# Redesigning a minibinder against PapB

The target is PapB, the major pilus subunit operon regulatory protein of Enterobacteriaceae.

Target sequence: MKSSVGQEMSFLLNIRENVLLPGSMSEMHFFLLIGISSIHSDRVILAMKDYLVGGHSRKEVCEKYQMNNGYFSTTLGRLIRLNALAARLAPYYTDESSAFTE

Starting binder: SLTPAQARQILAVLLRRLRYVIESGGDNDELVRILRMIVRVGRYLDDDEEIEELAIVFEILWEIYGDHFDDELEDELDDYIRRARRRIRRSQ

Predicted complex (target, then binder):
Amino acid sequence: MKSSVGQEMSFLLNIRENVLLPGSMSEMHFFLLIGISSIHSDRVILAMKDYLVGGHSRKEVCEKYQMNNGYFSTTLGRLIRLNALAARLAPYYTDESSAFTE
Amino acid sequence: SLTPAQARQILAVLLRRLRYVIESGGDNDELVRILRMIVRVGRYLDDDEEIEELAIVFEILWEIYGDHFDDELEDELDDYIRRARRRIRRSQ
């Protein structure tokens, strides 16, 4: 059984795999992710784009788009979980995963 | 003035809070504040594996968030990492 310190250390040691960091996402990736999400507000979409694609800080984005900090956090969490789920779905849609049969 | 056991208890809370800040898009001022506490409490750890892992965590966070660090935090991180590296050399 992992200690509480060990669990949190493991998360941080793998931070780039466990979170969506600012500026970490291509524009095409972002719009595909939004397209499968339930996010419909243009203001929220542009805010998240500035953060995930543009690399702007949470403070800048929330000020620019008048977005509540709690709502930003909730929205980002939803995108993190959706992105992880999409990554798990990807093999079901790629013929490239059968490259070993060729 | 902290025992290693007390330090671990405090670190578990601080690391969990740091994780939350990072997962929620990071208030960088809060991240810096928590990280400073982690560095200071981490000095009371006595387990080589934990010390080495925490030093690696510090290097990663410095690479990602370092533009927001003040000189004091950078000095404390550097001192911790250098101490941890000496322990690694001694064990090899």

All structures and binding effects here come from computation, not measurement.

## Round 1: Gly25Asp

Binder Gly25 sits in a loop and makes a backbone hydrogen bond to target Tyr51. With aspartate in its place, predicted affinity falls, and the starting design remains the running best. The variant cannot be placed reliably on the target. Glycine allows backbone shapes that other residues resist, so the loop may need that freedom or lack room for a charged side chain.

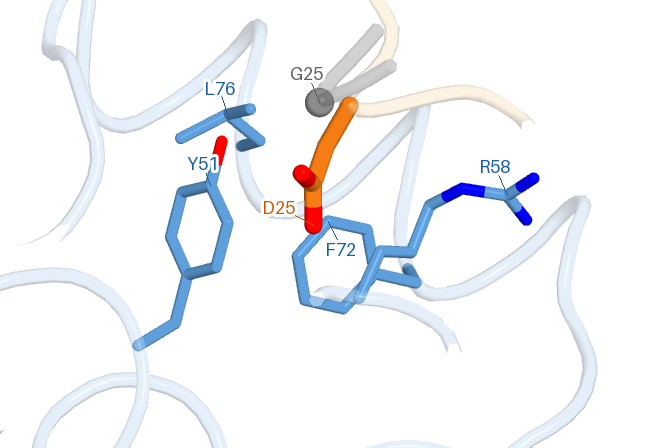
Gly25Asp laid onto the earlier pose near target Tyr51, Arg58, Phe72 and Leu76, with the old residue gray, the new one orange and the target's residues blue. These views use one predicted model apiece and draw its polar contacts as dashes; the discussion ignores those that don't recur across predictions.

## Round 2: Arg16Asn and Glu53Lys

Binder Arg16, in helix 1, rests against target Glu8, while Glu53, in helix 3, touches target Met9. After both swaps, predicted affinity is essentially unchanged, and neither is kept. Asn16 hydrogen-bonds to target Glu8, and Lys53 touches target Met9 and Leu13. Position 53 may rely more on its carbon chain than on its charge, although the two swaps could also offset each other.

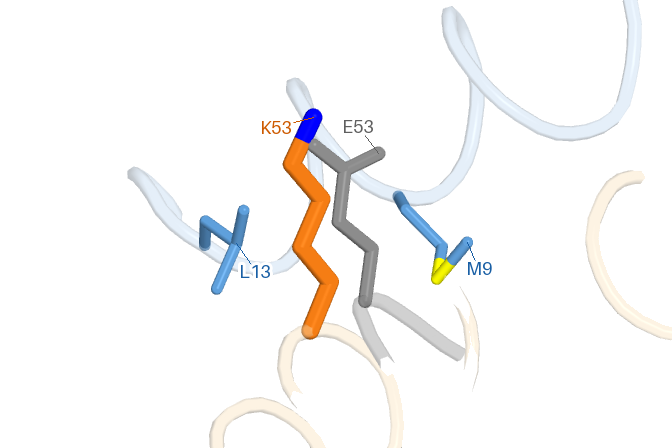
Glu53Lys beside target Met9 and Leu13.

## Round 3: Glu63Ala

In binder helix 3, Glu63 forms a salt bridge with target Arg16. Trimming it to alanine has a positive predicted effect, and this becomes the running best.

The binder shifts its pose, leaving Ala63 just brushing target Val19, Arg58, Leu76 and Ile80. Binder Arg16 takes over from Arg19 in the salt bridge to target Glu8, binder Arg8 reaches target Val5, and binder Ile22 moves from target Ile15 to Phe11. A small nonpolar residue probably suits this largely hydrophobic patch, where glutamate would be costly to bury.

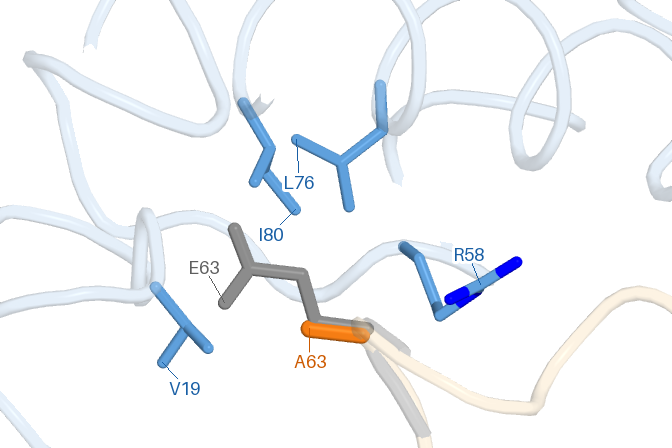
Glu63Ala, with the old binder laid onto the new pose, near target Val19, Arg58, Leu76 and Ile80.

## Round 4: Leu15Lys and Arg85Met

Binder Leu15, in helix 1, lies against target Glu8 and Met9, while Arg85, in helix 4, grazes target Pro22 and Gly55. Predicted affinity falls steeply, so both swaps are dropped. No dependable pose emerges. Putting a charge against target Met9 is a plausible cause, but the two effects cannot be separated.

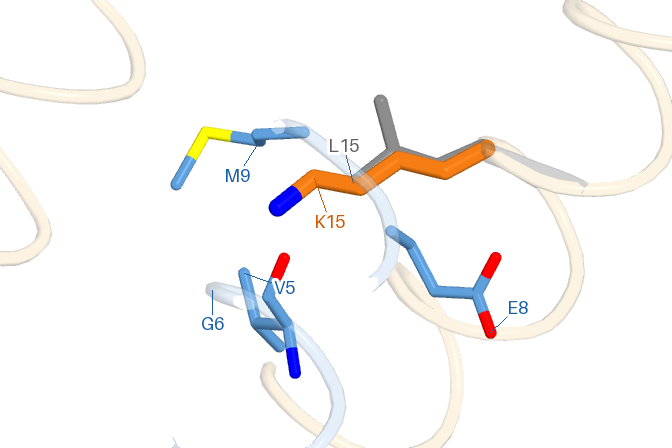
Leu15Lys laid onto the earlier pose near target Val5, Gly6, Glu8 and Met9.

## Round 5: Trp62Gln

Trp62, in binder helix 3, leans on target Arg58 and makes a backbone hydrogen bond to it. The predicted effect of glutamine is strongly negative, and the running best stands. The variant's placement is uncertain. Aromatic rings pair well with arginine's flat, charged end, so losing the ring may remove an anchor.

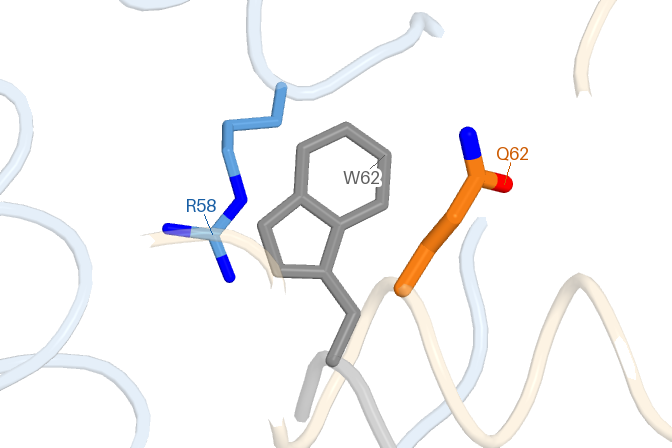
Trp62Gln beside target Arg58.

## Round 6: Glu59Val

Binder Glu59, in helix 3, contacts target Pro22. With valine there, predicted affinity falls sharply, and glutamate stays. Val59 still touches target Pro22 and adds Leu21, so the contacts do not explain the loss. Valine branches close to the backbone and may suit the helix less well.

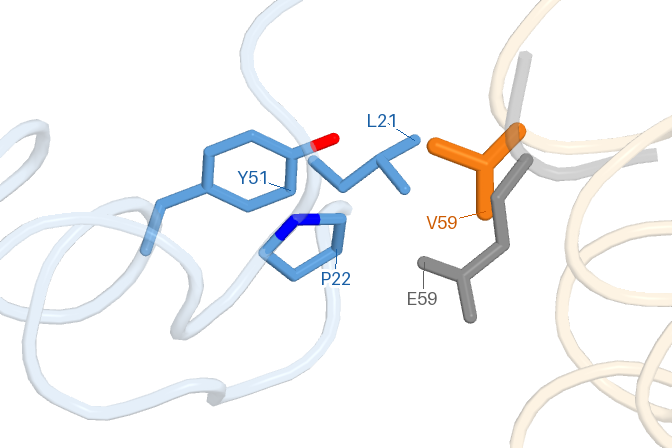
Glu59Val near target Leu21, Pro22 and Tyr51.

## Round 7: Ile64Leu

Ile64, in binder helix 3, sits against target Val19. Predicted affinity rises with leucine, which joins Ala63 in the running best. Leu64 touches the same target residue, so no new contact accounts for the gain. Leucine is equally large but branches farther out, which may improve the fit or favor the helix.

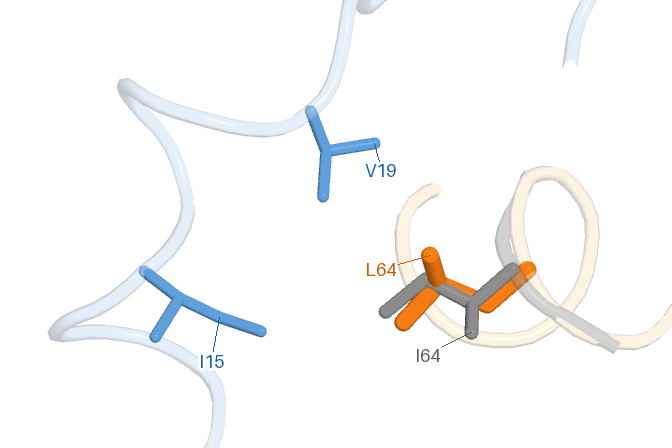
Ile64Leu beside target Ile15 and Val19.

## Round 8: Glu53Asn and Ile56Thr

Both swaps lie in binder helix 3, where Glu53 touches target Met9 and Leu13, and Ile56 also meets that leucine. Together they have a large negative predicted effect and are discarded.

The new residues keep these partners, but binder Ile60 and Leu61 lose target Leu12, and binder Glu23 replaces Ile22 against target Phe11. Shorter polar side chains may cover this hydrophobic surface poorly, though neither swap can be blamed alone.

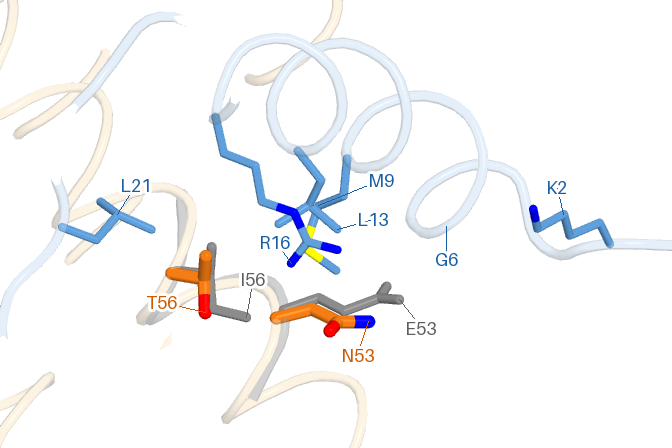
Glu53Asn and Ile56Thr near target Met9, Leu13, Arg16 and Leu21.

## Round 9: Gly66Ser

Binder Gly66, in helix 3, makes a backbone hydrogen bond to target Asn69. The predicted effect of serine is negative, so glycine remains. Ser66 bonds to target Ser73 instead, and binder Glu74 loses its packing against target Asn69. Even a small side chain may disturb the close approach here.

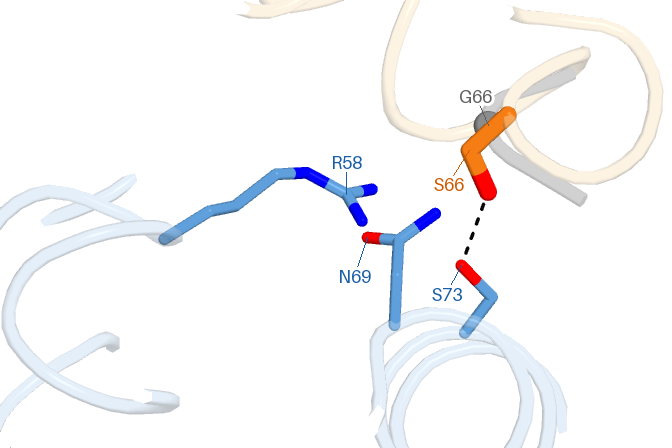
Gly66Ser near target Arg58, Asn69 and Ser73.

## Round 10: Phe69Asn and Asp78Gln

Binder Phe69, in a loop, lightly touches target Asn69, and Asp78, in helix 4, lies against target Lys59. Predicted affinity falls far below that of the running best, and neither swap survives. There is no trustworthy pose to inspect. Removing a negative charge near lysine could matter, as could losing a ring that may support the binder's own fold.

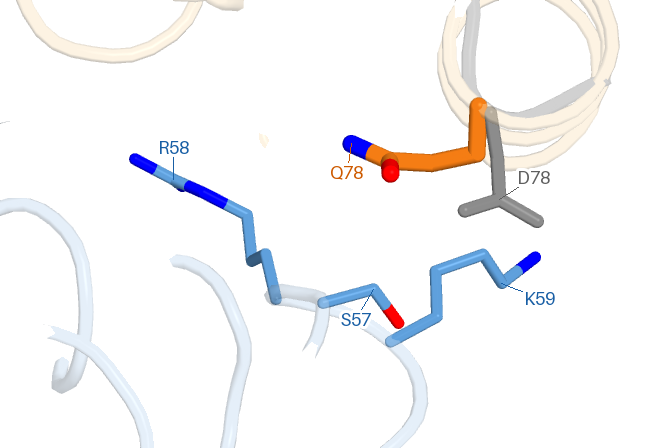
Asp78Gln laid onto the earlier pose near target Ser57, Arg58 and Lys59.

## Round 11: Leu11Phe

In binder helix 1, Leu11 only just reaches target Val5. Phenylalanine brings a steep fall in predicted affinity and is not kept. The ring settles against target Val5 and helix 1 gains other contacts, but binder Arg8 loses that valine, while binder Ile60 and Leu61 lose target Leu12. Extra bulk on one helix may lever its neighbor out of place.

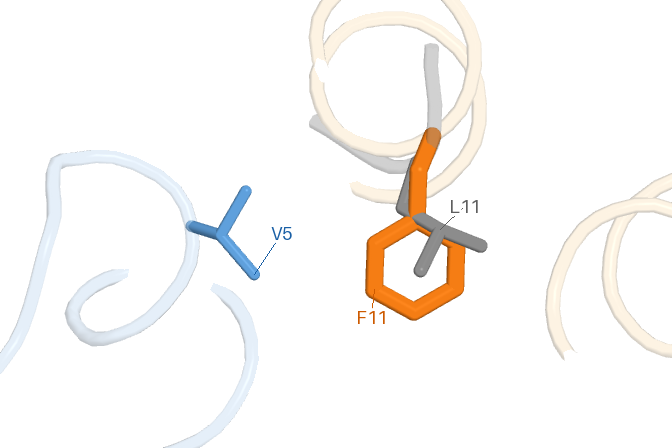
Leu11Phe beside target Val5.

## Round 12: Trp62Gln and Glu74Phe

Binder Trp62 meets target Arg58 through packing and a backbone hydrogen bond, while Glu74, in helix 4, touches and hydrogen-bonds to target Asn69. The combined predicted effect is positive, and both swaps enter the running best.

Gln62 only skims target Arg58 and Ser73, but Phe74 lies against target Arg58 and Asn69. Binder Asp67 gains hydrogen bonds to target Thr74, and binder Asp71 bonds to target Asn69, although binder Asp75 loses its salt bridge to target Lys59. Since Trp62Gln alone is strongly unfavorable in round 5, the new ring plausibly takes over as the arginine's aromatic partner. A swap's effect can depend on its company.

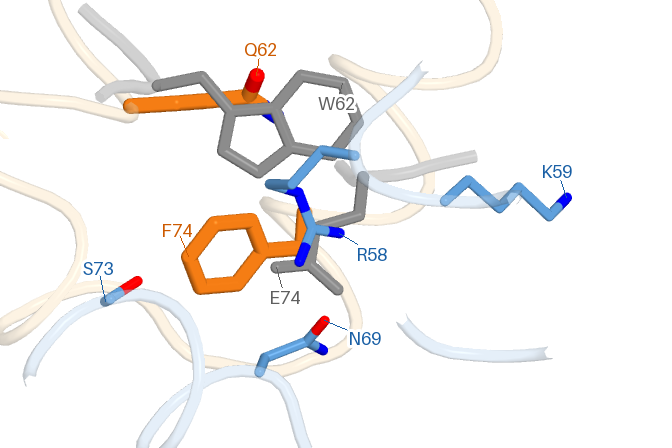
Trp62Gln and Glu74Phe near target Arg58, Lys59, Asn69 and Ser73.

## Round 13: Leu15Tyr and Phe74Val

Binder Leu15 contacts target Glu8 and Met9, and binder Phe74 contacts target Arg58 and Asn69. Predicted affinity falls heavily when both are replaced, leaving the running best as it is. The complex has no reliable pose. Tyrosine may be too bulky, and valine removes the ring beside target Arg58, so either or both could be responsible.

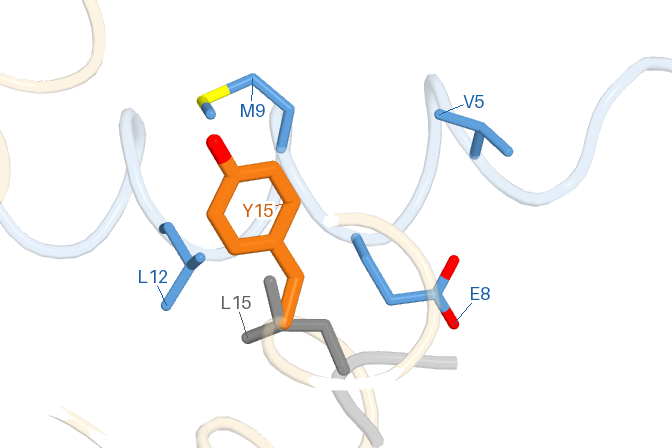
Leu15Tyr near target Val5, Glu8, Met9 and Leu12.

## Round 14: Ile56Glu

Ile56, in binder helix 3, rests on target Leu13 and Arg16. Glutamate has a strongly negative predicted effect, and isoleucine is retained. Glu56 keeps target Leu13 and forms a salt bridge with target Arg16, yet binder Ile60 and Leu61 again lose target Leu12. As with threonine in round 8, a polar group here may unsettle the hydrophobic packing, at a cost the salt bridge seems unable to repay.

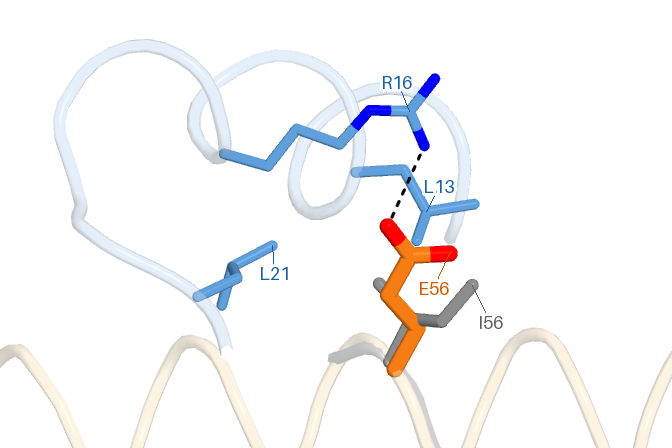
Ile56Glu near target Leu13, Arg16 and Leu21.

## Round 15: Ala63Val

Binder Ala63 makes glancing contact with target Val19, Leu76 and Ile80. The predicted effect of valine is roughly neutral, so alanine stays. Val63 fits more closely against target Val19 and Leu76, and binder Gln62 and Gly66 gain backbone hydrogen bonds. However, binder Leu64 loses target Val19, and binder Asp67 loses its bonds to target Thr74. The gains and losses appear to cancel.

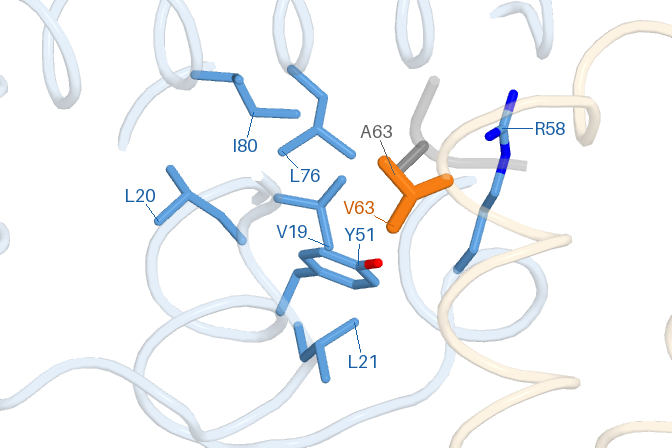
Ala63Val near target Val19, Arg58, Leu76 and Ile80.

## Round 16: Leu15Ile

Binder Leu15, against target Glu8 and Met9, is exchanged for its isomer. Predicted affinity falls sharply, and leucine is kept. Ile15 holds the same partners, but binder Ile60 and Leu61 lose target Leu12, and binder Arg82 approaches the like-charged target Lys59. Shape probably matters here as well as hydrophobicity, consistent with the losses in the rounds involving lysine and tyrosine.

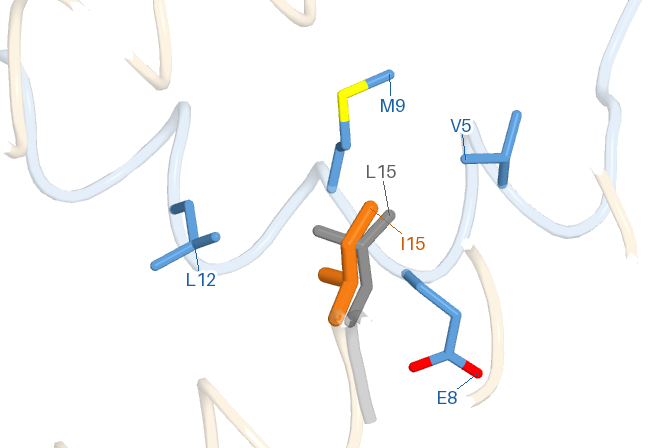
Leu15Ile near target Val5, Glu8, Met9 and Leu12.

## The final design

The overall best comes from round 12 and carries Trp62Gln, Glu63Ala, Ile64Leu and Glu74Phe. Its predicted affinity is far above that of the start, and its interface is modelled with confidence.

Final binder: SLTPAQARQILAVLLRRLRYVIESGGDNDELVRILRMIVRVGRYLDDDEEIEELAIVFEILQALYGDHFDDELFDELDDYIRRARRRIRRSQ

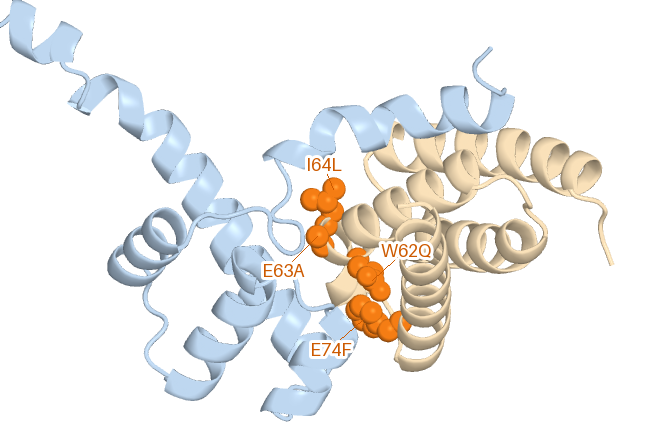
The whole final complex, with the target pale blue, the binder pale orange and the side chains that differ from the start as orange spheres.

## What PapB wants from a binder

The predictions favor hydrophobic cover over target Met9, Leu12, Leu13 and Val19, supplied by binder Leu15, Leu54, Ile56, Val57, Ile60, Leu61 and Leu64. They prefer leucine to isoleucine at binder positions 15 and 64, and a small nonpolar residue, alanine or valine, at 63. Contact from binder Ile60 and Leu61 to target Leu12 looks worth protecting, since its loss accompanies several large falls in predicted affinity.

Around this core, they favor an aromatic partner for target Arg58, provided here by binder Phe74. Polar pairs complete the modelled interface: binder Arg16, Asp67, Asp71 and Asp78 meet target Glu8, Thr74, Asn69 and Arg58, respectively.

The predictions argue against extra bulk at binder position 11, polar residues at 56, valine at 59 and the tested replacements of Gly25 and Gly66. They also suggest that a new salt bridge or hydrogen bond is a poor trade when it costs existing packing.